# Mutating a minibinder against a Bacteroidota peptide-binding protein

The starting design was a 74-residue helical minibinder, modelled against a peptide-binding protein from Bacteroidota, or possibly one domain of it.

Target sequence: MSLLEKYKALTDAATAAGITDLAVREQEGILYVDGTAADGATKDHLWETYNLIDPNFASADLVLNVNVAANAAVTHAKVITQSSNLNIRKGPGTDQPVVGKAAHGEIITLVNRSNGLWWLVRTADGEEGYCYAQYLEPQP

Starting binder: PLTPKEQRRMILLFARGTDEFILAFLRENADKFSDSQLELLTELRRRRKIKPDTEVGKKINAIHEAKHPGAPPQ

Modelled complex:
């Protein structure tokens, strides 16, 4: 059974969900699925579908590279640093100046997560900027 | 970047491996991660529910920090 056949339910789900710029290719025993989801819930649904087909990703034969569109609905994230504050920067990069901080354990507004490594956030006191996404945990 | 075989092994280790084997893999390959592979690493951390105060969690943070050295808090 080809990887396209194995993952048909996933690629059908991506099409049905309106994933834009959807690109599917098979190379060297790996299926690559790229695209843009309208919101975080849609991206999460694709990951859930992937997990149903390949529980706990045990076969390691798919790369799911679906990013959330810049106009996605506002959600929340928790700051999951070990104990420290998290820098909020003017732009998406470590070369960008720090403009604020979010506290350890704080729940902040997720404004935009189209950049996979740097998410645009807003704190309750109005500080807005980019945080490194590794230290954020999306809240349902 | 990680090769496709290395990436598959990482996914398998996070799904089925022990923290010891995950740590060994991360230490051996710490300087090889592309930005897209860092995103995958974060997703694997989230799926395995690895907490930041664990040895694996600390190593994952260190790999991100090495590639993006102003990203971490202090």
């Amino acid at each position: 059974m080809s990887l396209l056949e194995k993952y048909k339910a996933l690629t059908d789900a991506a099409t049905a969900a309106g994933i834009t710029d959807l690109a599917v290719r098979e190379q060297e025993g790996i299926l690559y699925v790229d695209g843009t989801a309208a919101d975080g819930a849609t991206k999460d649904h694709l990951w859930e579908t992937y997990n149903l087909i390949d529980p706990n990703f045990a076969s390691a034969d798919l790369v799911l590279n679906v990013n959330v569109a810049a106009n996605a609905a506002v959600t929340h994230a928790k700051v999951i640093t070990q104990s420290s504050n998290l820098n909020i920067r003017k732009g998406p990069g470590t070369d960008q100046p720090v403009v604020g901080k979010a506290a350890h354990g704080e729940i902040i507004t997720l404004v935009n997560r189209s950049n996979g490594l740097w998410w645009l956030v807003r704190t309750a006191d109005g500080e807005e900027g980019y945080c490194y996404a590794q230290y954020l945990e999306p809240q349902p | 970047p990680l090769t496709p075989k290395e990436q598959r092994r990482m996914i398998l280790l996070f799904a089925r491996g022990t923290d010891e084997f995950i740590l060994a893999f991360l230490r051996e390959n710490a300087d090889k991660f592309s930005d897209s592979q860092l995103e995958l690493l974060t997703e694997l951390r989230r799926r395995r529910k690895i907490k930041p105060d664990t040895e694996v969690g600390k190593k994952i943070n260190a790999i991100h920090e090495a590639k993006h050295p102003g990203a971490p808090p202090q």

Binder helix 1 lay across the target's Asn56, Phe57, Ala58 and Ala60. Helix 3 ran past target Trp47 and Leu117, and its Arg45 and Arg46 formed hydrogen bonds and salt bridges along the target stretch from Ala133 to Glu137. Helix 4 hydrogen-bonded to target Tyr132, Gln134 and Tyr135, while the binder's C-terminal loop rested against Trp118, Tyr135 and the region around Leu86.

None of these binders was made or assayed, so every structure and outcome is a prediction. Each variant added one mutation to the incumbent, the best design up to that point, and was compared with it.

## Aspartate 35 to phenylalanine

Predicted affinity fell when aspartate 35, in binder helix 3, became phenylalanine. The aspartate had rested against target Leu117. An aromatic ring might seem a better partner for leucine, but the variant could not be placed reliably on the target, leaving no new contacts to interpret. The starting design remained the incumbent.

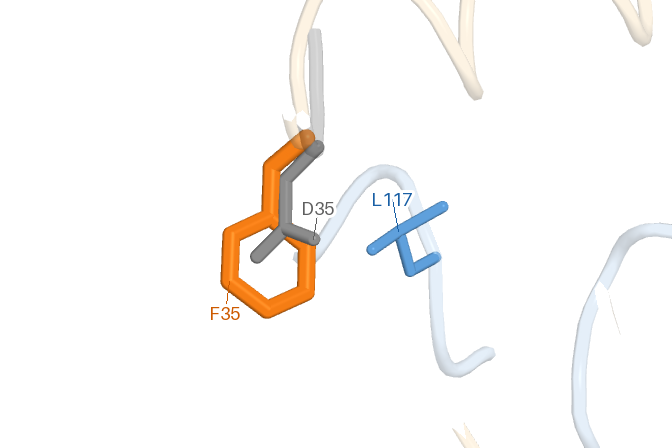
Aspartate 35 to phenylalanine beside target Leu117, with the variant laid onto the earlier pose, the old side chain gray, the new one orange and the target's residues blue. Only one of the repeated predictions is pictured each time, with dashes for its possible hydrogen bonds; the text follows the consensus of the predictions, so the two can differ.

## Asparagine 61 to leucine

The variant with leucine for asparagine 61, in helix 4, scored below the starting design. Asn61 had hydrogen-bonded to target Gln134 and leaned on Tyr135. Leucine is similar in size but its side chain cannot hydrogen-bond, a plausible cause of the loss, although the variant's position on the target was uncertain.

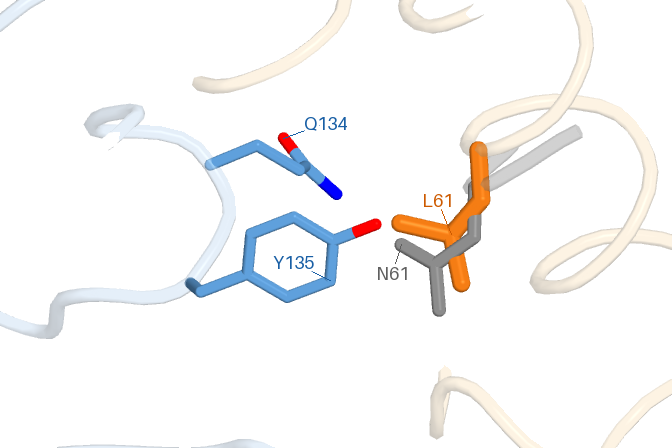
Asparagine 61 to leucine, with target Gln134 and Tyr135.

## Arginine 45 to methionine

Replacing arginine 45 in helix 3 with methionine weakened the modelled interaction. The arginine had hydrogen-bonded to both the backbone and side chain of target Gln134 and made a salt bridge with Glu137. Methionine keeps a long, flexible chain but has neither the charge nor the donors, which probably mattered here. No dependable binding arrangement emerged, and Arg45 stayed.

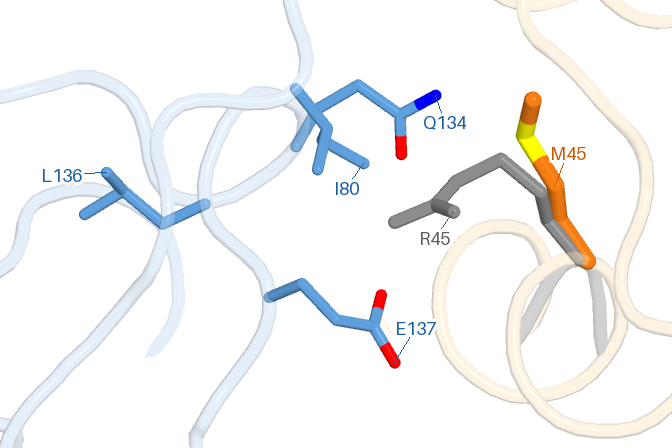
Arginine 45 to methionine, laid onto the earlier pose, near target Ile80, Gln134, Leu136 and Glu137.

## Proline 72 to glycine

With proline 72 in the C-terminal loop changed to glycine, predicted affinity rose sharply, and this variant became the incumbent. The proline had sat against target Tyr135, whereas glycine only grazed Leu86, Asn87 and Tyr135.

Elsewhere, binder Arg8 gained a hydrogen bond to the backbone of target Ala60. The binder also lost Arg46's salt bridge to Glu137, Pro52's contact with Thr81 and Glu65's hydrogen bond to Tyr135. These exchanges hardly account for so large a gain. Proline restricts the backbone and glycine frees it, so the loop may have settled more comfortably.

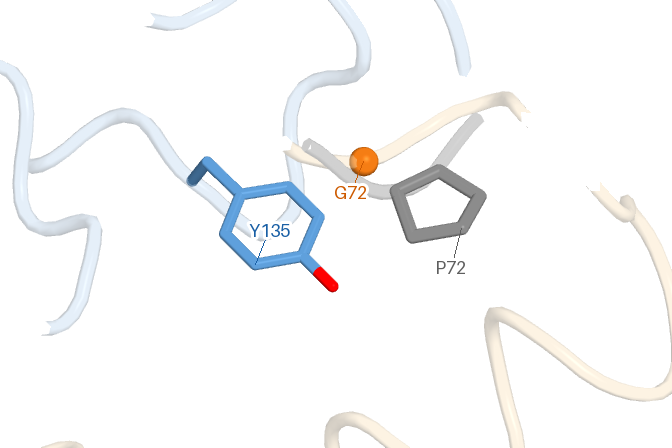
Proline 72 to glycine, next to target Tyr135.

## Arginine 45 to serine

Changing arginine 45 to serine gave a variant predicted to bind worse than the new incumbent. Where arginine had engaged target Gln134 and Glu137, serine made no lasting contact. Its hydroxyl can hydrogen-bond, but was presumably too close to the helix to reach those partners.

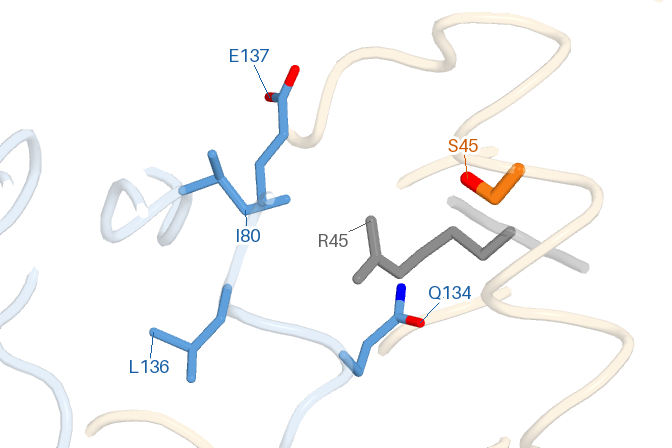
Arginine 45 to serine, with target Ile80, Gln134, Leu136 and Glu137.

## Isoleucine 60 to glutamate

The modelled interaction got much weaker when isoleucine 60, in helix 4, became glutamate. Ile60 had only brushed target Gln134, and the variant had no trustworthy placement, so the contacts did not explain the drop. One possibility is that isoleucine supported the binder's own packing, where a charge would be poorly tolerated.

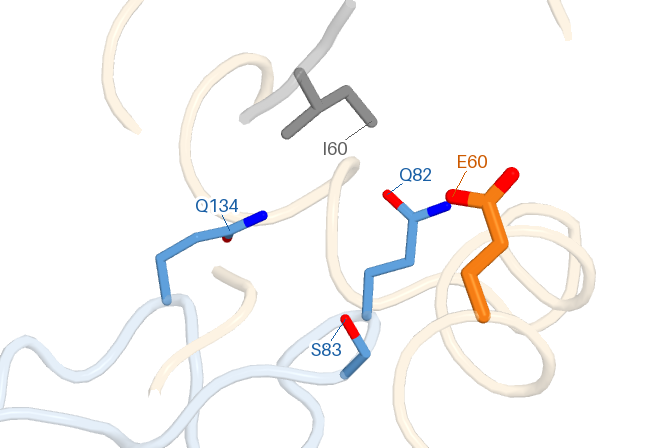
Isoleucine 60 to glutamate, laid onto the earlier pose, near target Gln82, Ser83 and Gln134.

## Arginine 16 to histidine

Histidine in place of arginine 16, in helix 1, scored below the incumbent. Arg16 had touched target Ala58 in the starting design but had no stable partner in the incumbent. Histidine added contact with target Phe57, and binder Arg46 no longer sat close to the like-charged target Arg113. Both changes looked favorable, leaving the decline unexplained, and the mutation was dropped.

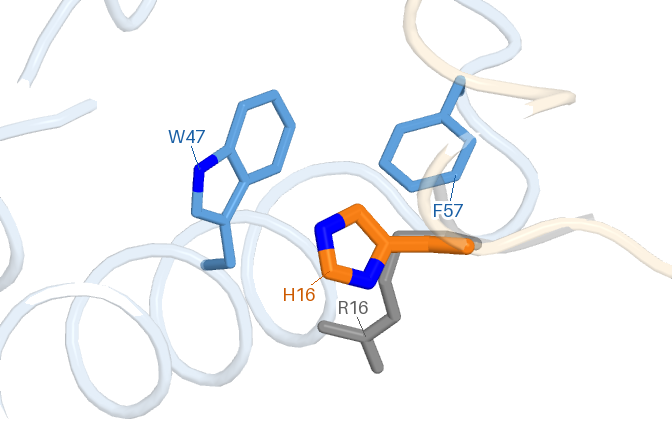
Arginine 16 to histidine near target Trp47 and Phe57, with the old binder laid onto the new pose.

## Isoleucine 60 to tyrosine

Predicted affinity fell steeply with isoleucine 60 mutated to tyrosine. Isoleucine's glancing contact with target Gln134 was little to lose, yet the complex again could not be modelled with any certainty. Since a bulky aromatic fared as poorly as an acid, this position may have needed isoleucine's shape as well as its nonpolar character.

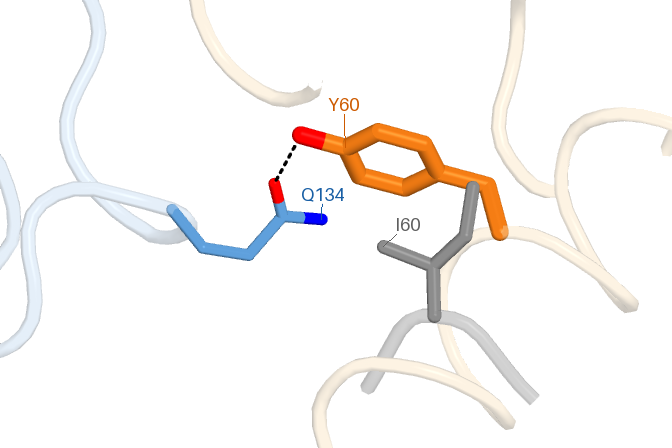
Isoleucine 60 to tyrosine, beside target Gln134.

## Arginine 46 to tyrosine

Mutating arginine 46 in helix 3 to tyrosine lowered predicted affinity. Despite its proximity to target Arg113, the arginine had lain against Trp119, Glu137 and Pro138 and hydrogen-bonded to the backbone of Ala133 and Leu136. Tyrosine kept only the contacts with Glu137 and Pro138.

Binder Arg45 picked up contact with target Ile80 and a hydrogen bond to the Leu136 backbone, but lost its salt bridge to Glu137. The ring apparently could not replace a guanidinium group donating to backbone carbonyls.

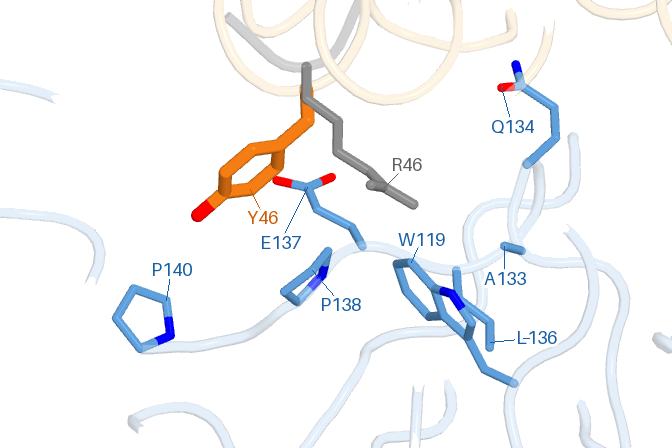
Arginine 46 to tyrosine among target residues including Trp119, Ala133, Leu136, Glu137 and Pro138.

## Aspartate 35 to tyrosine

The variant carrying tyrosine instead of aspartate 35 was predicted to bind far worse. As with phenylalanine, no convincing arrangement on the target was found, so what became of the contact with target Leu117 was unknown. Both results suggested that this spot disfavored a large ring, or that the binder benefited from the small acidic group.

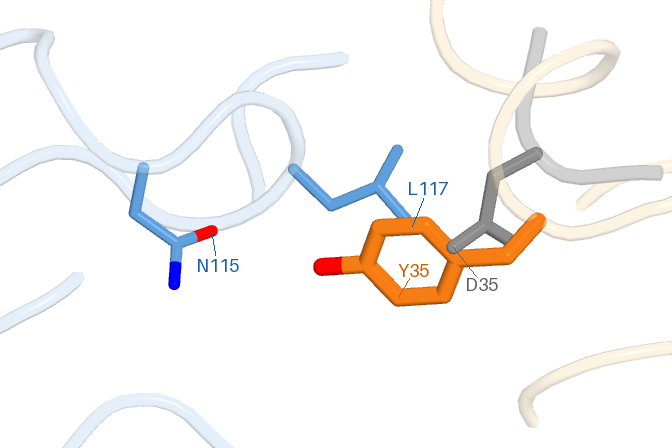
Aspartate 35 to tyrosine, with target Asn115 and Leu117.

## Arginine 46 to alanine

Trimming arginine 46 to alanine made the modelled interaction much weaker. Its hydrogen bonds to the target backbone disappeared, and only a faint touch on Pro138 remained. Binder Arg45 lost its salt bridge to target Glu137, and binder Pro52 left Gln82.

In helix 1, Leu12 gained contact with target Trp47 and Tyr50, and Ala15 with Trp47, evidently without compensating. Alanine cost more than tyrosine had, consistent with packing and hydrogen bonding both contributing at this position.

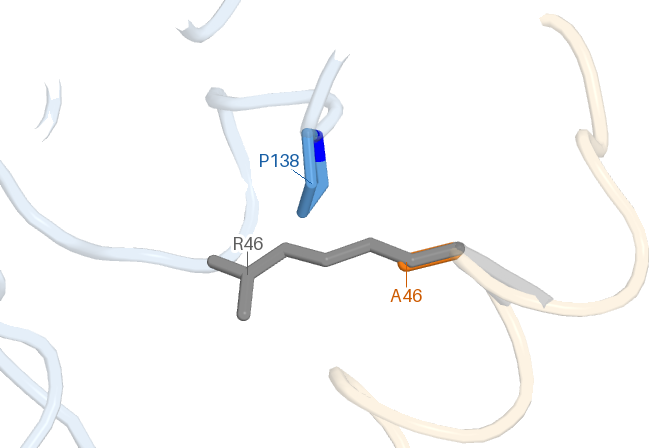
Arginine 46 to alanine near target Pro138, with the old binder laid onto the new pose.

## Arginine 45 to alanine

Alanine substituted for arginine 45 scored below the incumbent. The binder adopted a different pose, in which Ala45 met target Leu117 instead of Gln134 and Glu137. Together with methionine and serine, this suggested that arginine's combination of reach, charge and hydrogen-bond donors helped hold helix 3 in place.

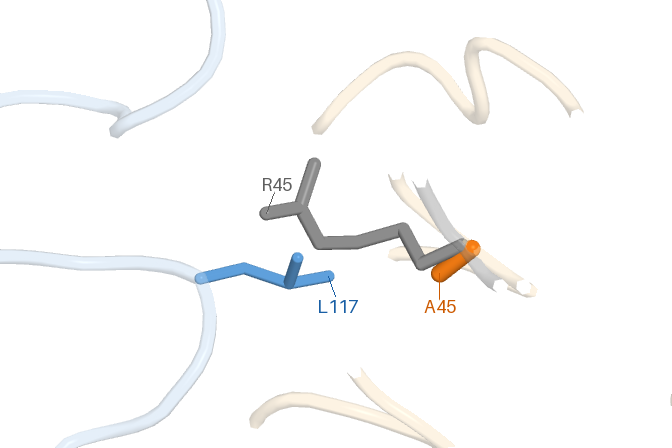
Arginine 45 to alanine beside target Leu117, with the old binder laid onto the new pose.

## Isoleucine 60 to threonine

When isoleucine 60 became threonine, the design was predicted to bind worse. Both residues merely skimmed target Gln134. Binder Pro52 regained contact with target Thr81, but Arg45 lost its hydrogen bonds and packing with Gln134, hinting that Ile60 acted indirectly by positioning other binder residues. Threonine shares isoleucine's branching next to the backbone, which may be why it cost less than glutamate or tyrosine.

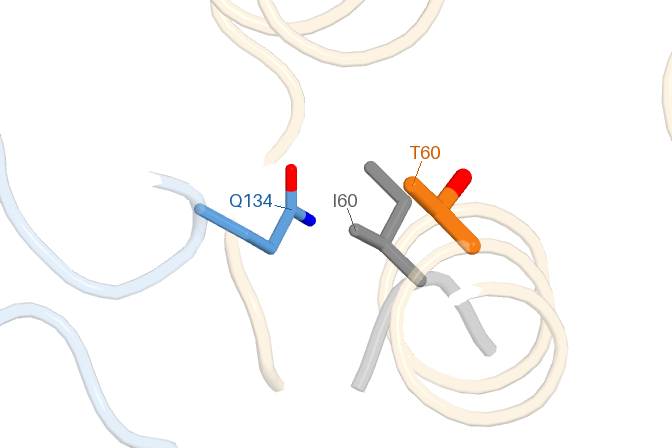
Isoleucine 60 to threonine, next to target Gln134.

## Histidine 68 to tyrosine

Predicted affinity was essentially unchanged by mutating histidine 68, in the loop after helix 4, to tyrosine. Either ring lay against target Leu117 and Tyr132.

Binder Pro4 gained contact with target Ile30, Glu39 a salt bridge to Lys43, and Glu65 a hydrogen bond to Tyr135. Meanwhile binder Arg8 lost its bond to the target Ala60 backbone, and Glu39 left Leu117. These shifts seemed to cancel out, and the incumbent kept His68.

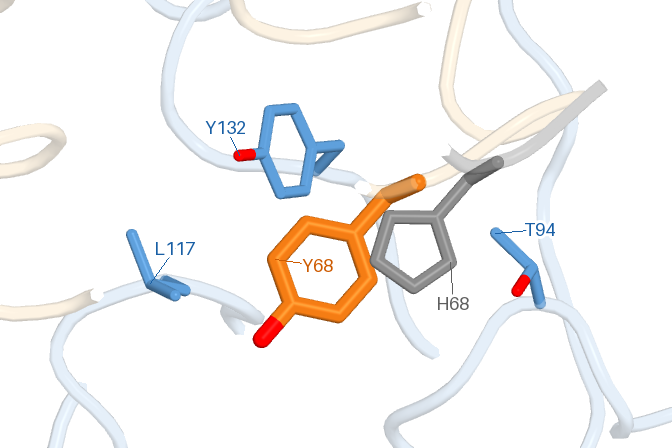
Histidine 68 to tyrosine, with target Thr94, Leu117 and Tyr132.

## Arginine 8 to glutamate

Switching arginine 8 in helix 1 to glutamate strengthened the modelled interaction. The arginine had rested on target Ala60 and hydrogen-bonded to its backbone, while glutamate made only marginal contact there. The contacts therefore did not explain the gain. Glutamate might have eased repulsion among the binder's own nearby basic residues, such as Lys5 and Arg9. This variant, carrying Glu8 and Gly72, became the incumbent.

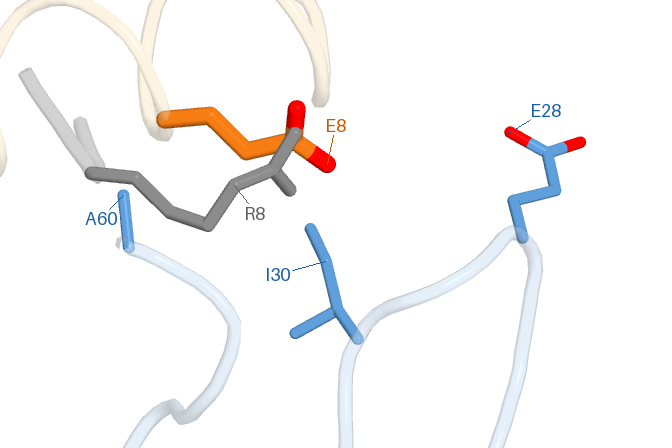
Arginine 8 to glutamate, near target Glu28, Ile30 and Ala60.

## Threonine 18 to serine

Exchanging threonine 18, in the loop after helix 1, for serine left the modelled interaction about as strong as before. Neither residue held a contact with the target, and removing a methyl group away from the interface would be expected to matter little. Thr18 was retained.

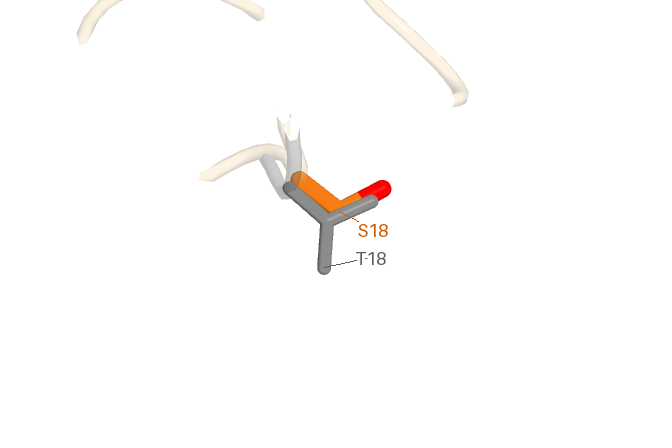
Threonine 18 to serine, with no target residue close enough to be drawn.

## Proline 73 to alanine

The variant with alanine for proline 73, in the C-terminal loop, scored above the incumbent and replaced it. Proline had pressed against target Thr81, Ser84 and Tyr135, whereas alanine lightly touched Ser84, Asn85 and Asn87. The neighboring binder Gly72 gained a backbone-to-backbone hydrogen bond with target Asn87. Removing the proline probably let the loop align for that bond, which apparently outweighed the lost packing.

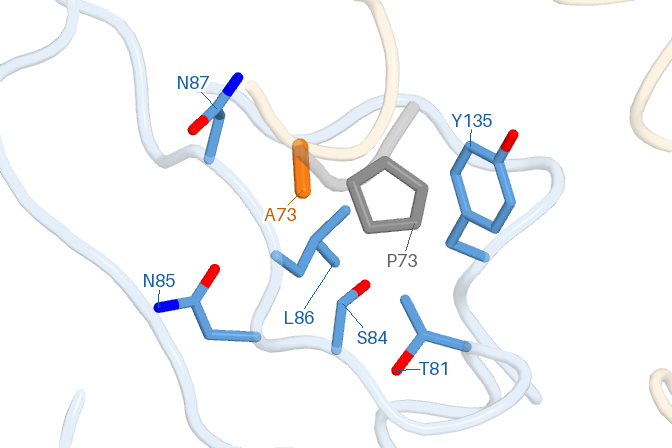
Proline 73 to alanine, with target Thr81, Ser84, Asn85, Leu86, Asn87 and Tyr135.

## The final design

The best design combined arginine 8 to glutamate, proline 72 to glycine and proline 73 to alanine. It was predicted to bind far better than the starting design, and its interface was modelled with confidence.

Final binder: PLTPKEQERMILLFARGTDEFILAFLRENADKFSDSQLELLTELRRRRKIKPDTEVGKKINAIHEAKHPGAGAQ

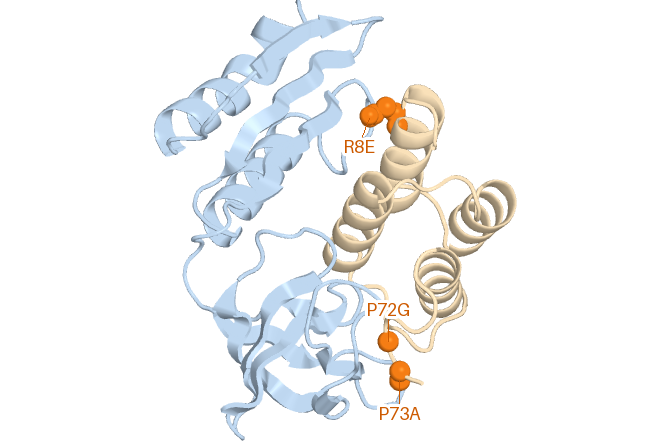
The whole final complex, with the target pale blue, the binder pale orange and the side chains that differ from the start as orange spheres.

## What the target wanted from a binder

The predictions favored long, positively charged hydrogen-bond donors facing the target stretch from Ala133 to Glu137. Binder Arg45 engaged Gln134 and Glu137, while Arg46 bonded to the backbone of Ala133 and Leu136, and every replacement tried for either lowered predicted affinity. Target Gln134 also drew hydrogen bonds from binder Thr42, Asn61 and His64, and the polar Asn61 was preferred to leucine.

Near target Asn87, the models favored small residues in place of proline, with glycine at binder position 72 and alanine at 73 apparently freeing the backbone to hydrogen-bond. Against target Leu117 and Tyr132, histidine and tyrosine served about equally at position 68. Binder Ile11, Leu12 and Ala15 supplied nonpolar contact around target Phe57 and Ala58, though they were never varied. Glutamate was preferred to arginine at position 8, for reasons the contacts left open.

The predictions argued against aromatic rings at binder position 35, histidine at 16, and charged, bulky or small polar replacements for Ile60. Visible contact was an incomplete guide: Ile60 hardly met the target yet tolerated none of its substitutions, while each retained mutation gave up side-chain contact and still raised predicted affinity.